# Fitting a helical minibinder to a DUF2630 protein

The site on this DUF2630 domain-containing protein from Ancylobacter is a helical surface where leucines, valines and a tryptophan lie among charged side chains. A binder has to cover the nonpolar patches without crowding them or stranding a charge away from water.

Target sequence: MPKDRTMTDNPNLTDLLSELEAALEDHSYALHTARRPSLTLEDRLAIVRASRETWQRLVVARRALDEAVGVVC

Starting 75-residue minibinder: DALRRAIDNAMEVGRISLQMLILYGQVAILAARGEGASPRTREIRRQIDEKVRLLSRAMRNYRRNKAAFLAALNQ

All structures and binding effects here are computed, not measured. Each variant is compared with the template, the best design up to that point. Target residues are labelled as such, and all others belong to the binder.

At the start, the binder's first helix runs along the site, with Met11 and Leu18 against target Trp55 and the Gly14 backbone hydrogen-bonded to target His27. The second helix adds Tyr62 on target Leu24 and a salt bridge from Lys66 to target Glu21.

## 1. R15S

R15S raises predicted affinity, and the variant becomes the template. Arg15, on the first helix, lies against target Trp55, and the much smaller serine keeps that contact. A long cationic side chain seems unnecessary here, though the contacts do not explain the gain.

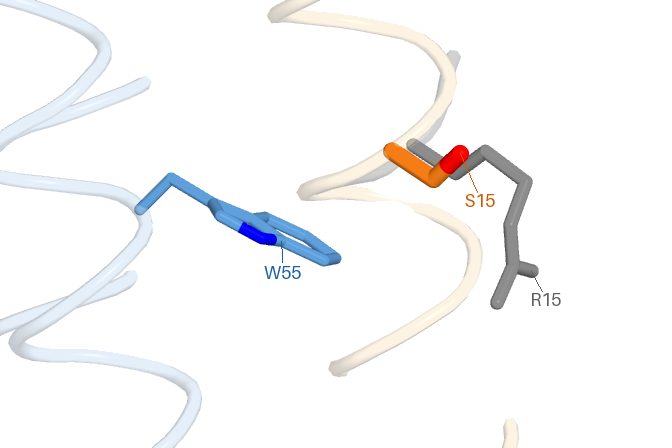
R15S beside target Trp55, with the old side chain in gray, the new one in orange and target residues in blue. Each close-up shows one of several predicted models, with close polar atoms joined by dashes; the text follows the consensus of the predictions, so the two can differ.

## 2. I29E

With I29E, predicted affinity is lower, so the template stays. Ile29, further along the first helix, grazes target Leu41 and Leu45, while glutamate brushes only the former. Leu18 also loses contact with target His27. A carboxylate may suit this leucine-lined edge less well than a hydrocarbon.

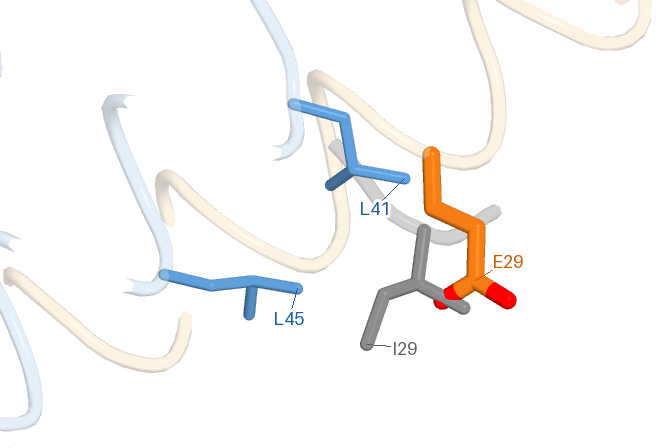
I29E with target Leu41 and Leu45.

## 3. Y62N

Y62N gives much lower predicted affinity and is dropped. Tyr62 rests on target Leu24, whereas the asparagine variant cannot be placed reliably on the target. A short polar amide probably cannot replace the nonpolar cover that the ring provides.

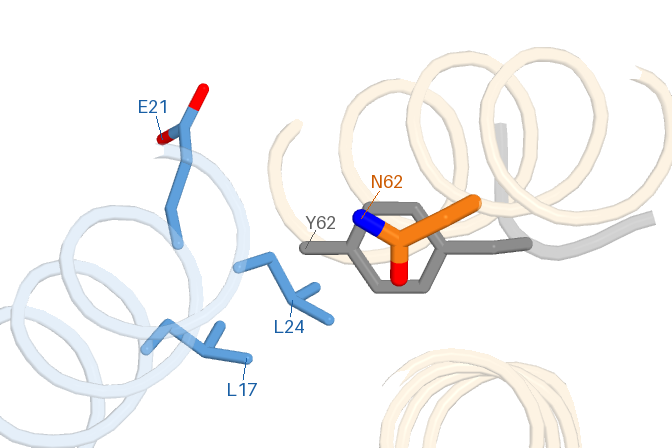
Y62N with target Leu17, Glu21 and Leu24.

## 4. I29D

Predicted affinity is lower for I29D, which is set aside. Aspartate keeps neither of isoleucine's light contacts with target Leu41 and Leu45, although Ala28 now meets target Arg44. Both acids fare worse than isoleucine on this template, suggesting that even marginal nonpolar contact has some value.

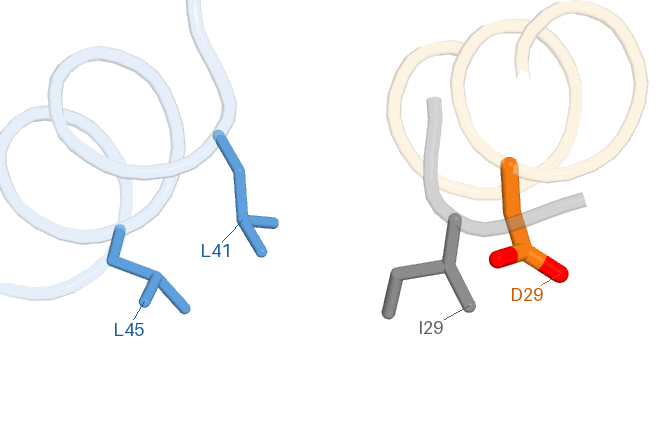
I29D with target Leu41 and Leu45.

## 5. A10V

A10V leaves predicted affinity about the same, and the template keeps alanine. Ala10 touches target Leu20, and valine reaches target Leu24 as well. Other gains include a salt bridge from Asp8 to target Arg62, but Leu18 loses target His27 and Trp55, and Tyr62 loses target Leu24. The extra bulk appears to redistribute contacts without net benefit.

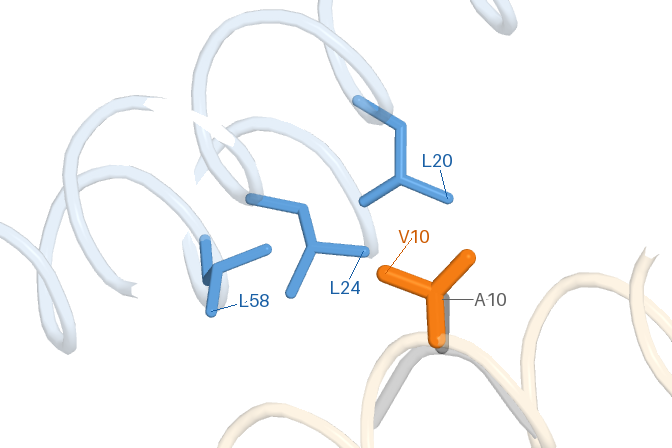
A10V with target Leu20, Leu24 and Leu58.

## 6. S17I/I29E/A32E

S17I/I29E/A32E has much higher predicted affinity and becomes the template. Ser17, midway along the first helix, only skims target His27 and Leu31, while isoleucine packs against both and against target Ser28. Glu29 and Glu32 hold no stable contact, giving up faint ones around target Leu41.

The added nonpolar packing at position 17 is a plausible source of the gain, particularly since I29E alone was unfavorable, but no variant isolates it.

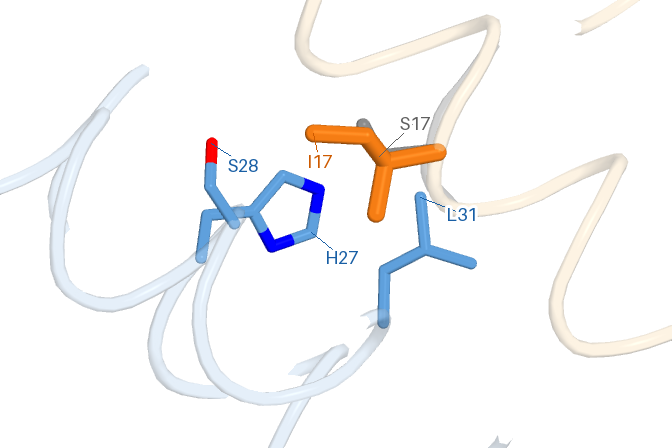
S17I with target His27, Ser28 and Leu31.

## 7. Y62F/K66Y/L73F

Predicted affinity is much lower with Y62F/K66Y/L73F, and these second-helix mutations are discarded. Phe62 keeps target Leu24 and adds target Glu21. Tyr66 reaches target Leu17 but replaces the salt bridge to target Glu21 with a hydrogen bond. Phe73 sits more firmly on target Thr14 than leucine did, while Leu18 loses target His27. The lost charge pair may outweigh the added packing, though the three effects are entangled.

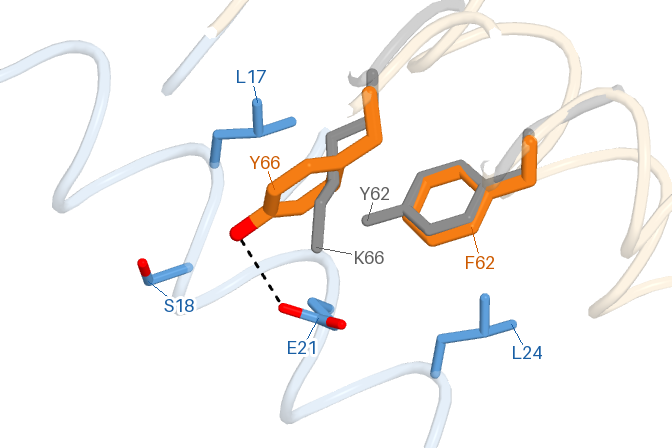
K66Y and Y62F with target Leu17, Ser18, Glu21 and Leu24.

## 8. Y62F

On its own, Y62F makes little difference to predicted affinity and is not adopted. Phenylalanine covers target Leu24 as tyrosine does and also touches target Glu21. The hydroxyl therefore looks dispensable, and the loss in variant 7 more likely involves K66Y, L73F or the combination.

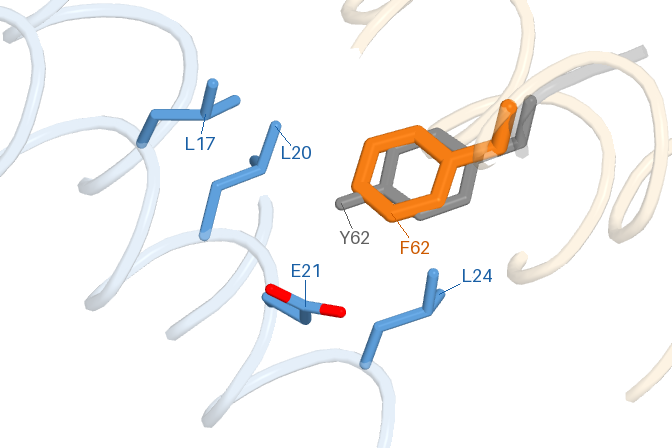
Y62F with target Leu17, Leu20, Glu21 and Leu24.

## 9. L21R/Y62L/L73R

For L21R/Y62L/L73R, predicted affinity is far lower, and the template stands. In the template, Leu21 nestles among target Ala30, Leu31 and Ile47, Tyr62 covers target Leu24, and Leu73 grazes target Thr14. The variant's binding geometry is too uncertain to read contacts from. A charge in the nonpolar pocket at position 21 and the missing ring at 62 are both plausible causes.

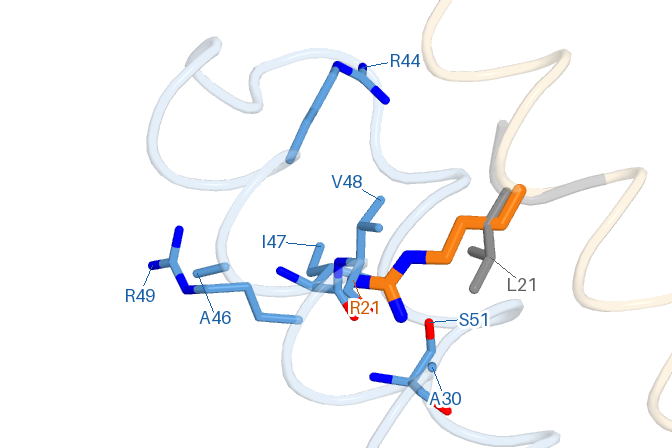
L21R, laid onto the earlier design's pose, with target Ala30, Arg44, Ile47, Val48 and Ser51 among the residues drawn.

## 10. M20V/L21Y/K66Q

M20V/L21Y/K66Q also has much lower predicted affinity and is not kept. Again, no dependable pose emerges. The mutations shorten the side chain on target Leu31, put a large ring in place of Leu21 and remove the charge that pairs with target Glu21. Any of these could contribute.

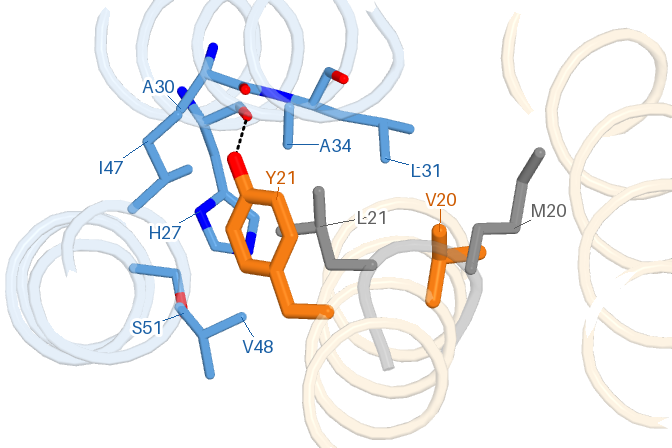
L21Y and M20V with target residues including Ala30, Leu31, Ala34 and Ile47.

## 11. M20I

Predicted affinity is higher with M20I, making this the new template. Isoleucine takes over methionine's contact with target Leu31. Ile22 gains target Val48, and Glu29 and Glu32 settle against target Leu41, while Tyr24 loses target Leu31 and Arg35, including its hydrogen bond to the latter. The stiffer, branched side chain may seat this end of the first helix more favorably.

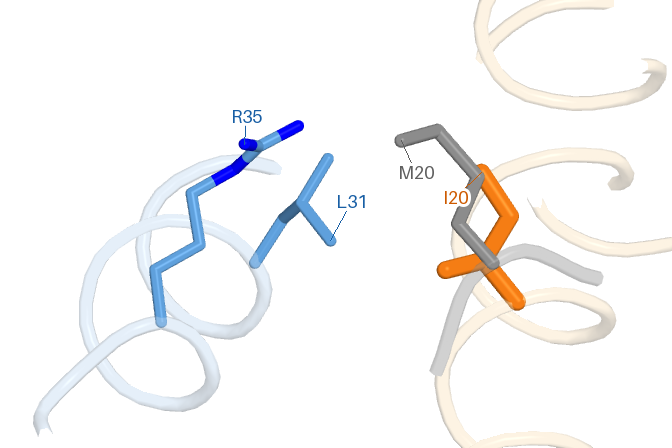
M20I with target Leu31 and Arg35.

## 12. S15R/G25A/L55E

S15R/G25A/L55E raises predicted affinity, and all three mutations are carried forward. Arg15 returns, touching target Trp55 as serine did. Ala25 adds target Leu45 to glycine's light contacts with target Leu41 and Arg44. On the second helix, Glu55 packs against target Leu31, which leucine only skimmed. Met59 gains target Leu24, and Leu21 loses target Leu31.

Alanine may stabilize the helix, and glutamate's methylenes can cover a leucine while its charge stays solvated. Neither is tested alone, and the gain need not mean that arginine is now preferred at position 15.

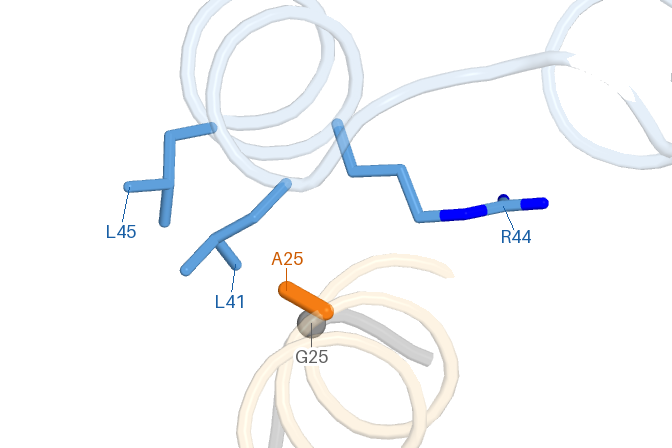
G25A with target Leu41, Arg44 and Leu45.

## 13. I22S/Y24D/E32D

Predicted affinity is essentially unchanged by I22S/Y24D/E32D, so the template remains. Each smaller side chain retreats to a glancing contact: Ser22 with target Val48, Asp24 with target Ala34 and Arg44, and Asp32 with target Leu41. This packing may be of minor importance, or the added negative charge near the target's arginines may offset its loss.

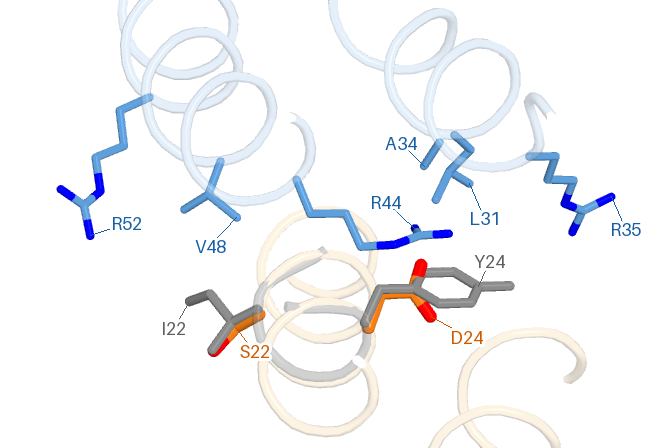
Y24D and I22S with target residues including Ala34, Arg35, Arg44 and Val48.

## 14. Q19E

Q19E has no appreciable effect on predicted affinity and is not retained. Neither glutamine nor glutamate at this first-helix position makes a lasting contact with the target, which probably explains why the added charge is tolerated.

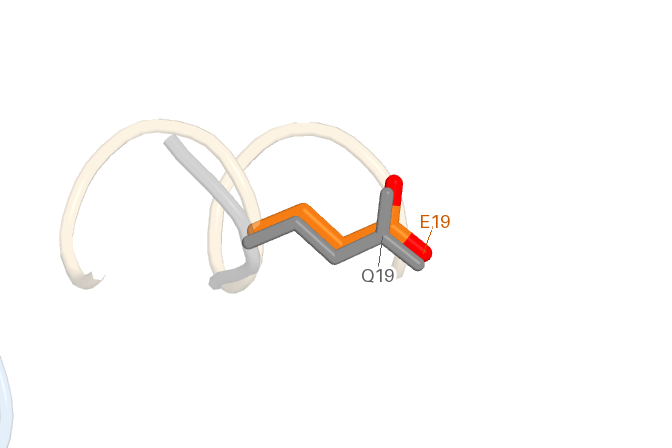
Q19E, with no target residue close enough to be drawn.

## 15. L21F

With L21F, predicted affinity is far lower, and leucine stays. Leu21 fits against target Ala30 and Ile47. Phenylalanine keeps the first, loses the second and spreads onto target Leu31, Val48 and Ser51. Val52 gains target Arg35, but Leu18, Ile22 and Tyr24 lose target Ser51, Val48 and Arg44, respectively. The ring seems too bulky and displaces its neighbors, consistent with the losses in the variants carrying arginine or tyrosine here.

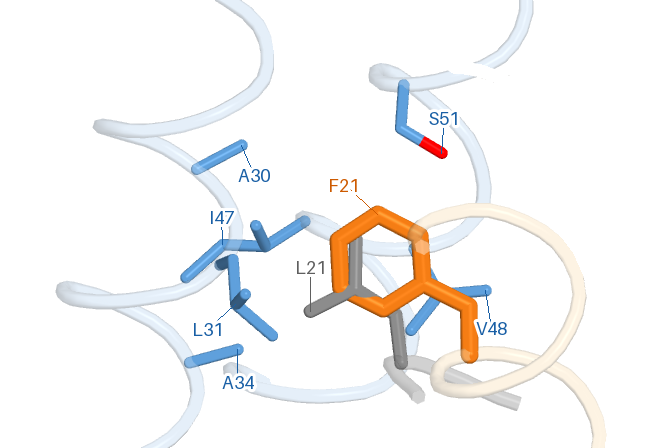
L21F with target Ala30, Leu31, Ala34, Ile47, Val48 and Ser51.

## 16. G14D

G14D lowers predicted affinity sharply and is dropped. Glycine lets the backbone hydrogen-bond to target His27. Aspartate also bonds to that histidine, but presses against it and against target Trp55 and Leu58. Ile17 loses target Ser28, Glu55 loses target Leu31, and Tyr24 shifts from target Arg44 to Arg35. Crowding and partial burial of a carboxylate are the likely costs.

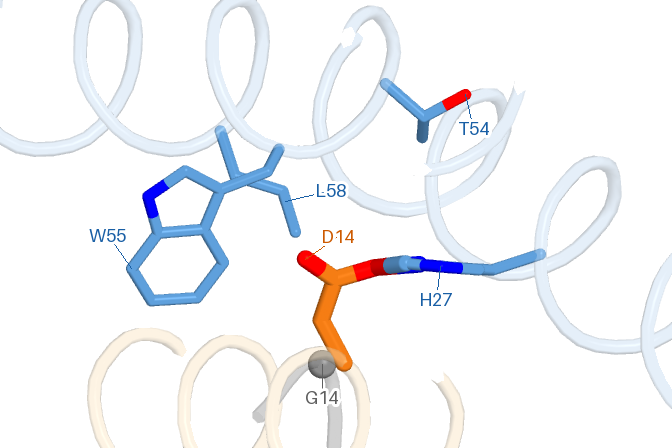
G14D with target His27, Thr54, Trp55 and Leu58.

## 17. E29D

After E29D, predicted affinity is about the same, and the template is unchanged. Aspartate touches target Leu41 as glutamate does, while Glu55 loses target Leu31. The length of the acid seems to matter little at this edge.

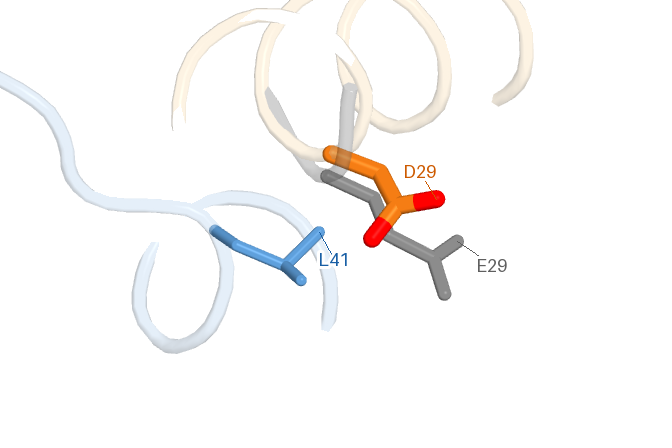
E29D with target Leu41.

## The final design

Variant 12 is the best overall, with a confidently modelled interface and much higher predicted affinity than the start. It carries S17I/M20I/G25A/I29E/A32E/L55E, with position 15 back at arginine.

Final sequence: DALRRAIDNAMEVGRIILQILILYAQVAELAERGEGASPRTREIRRQIDEKVRLESRAMRNYRRNKAAFLAALNQ

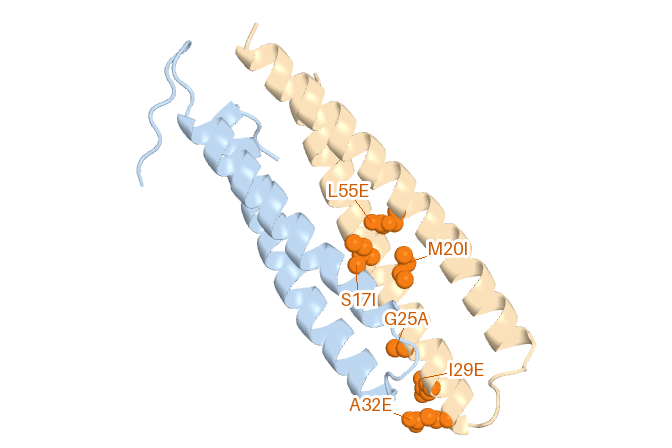
The final complex, with the target in pale blue, the binder in pale orange and side chains that differ from the start as orange spheres.

## What this target wants from a binder

The predictions favor a closely fitted, mostly aliphatic face on the first helix. Glycine suits position 14 beside target His27, leucine suits 21 against target Ala30 and Ile47, and isoleucine suits 20 on target Leu31. Isoleucine at 17 is also favored, though only as part of a combination. Met11 and Leu18 cover target Trp55 in the final model but were never varied.

On the second helix, the predictions favor tyrosine or phenylalanine at 62 over target Leu24. They also support keeping Lys66 paired with target Glu21, although it was only replaced alongside other mutations.

Position 19 accepts an acid, and 22, 24 and 32 together tolerate smaller polar residues. Acids at 29 are unfavorable as single replacements for isoleucine, even though the final design carries one. The clearest things to avoid are aspartate at 14, a bulky ring at 21 and a short polar side chain at 62. At 14 and 21, the larger side chain touches more of the target, yet predicted affinity is far lower.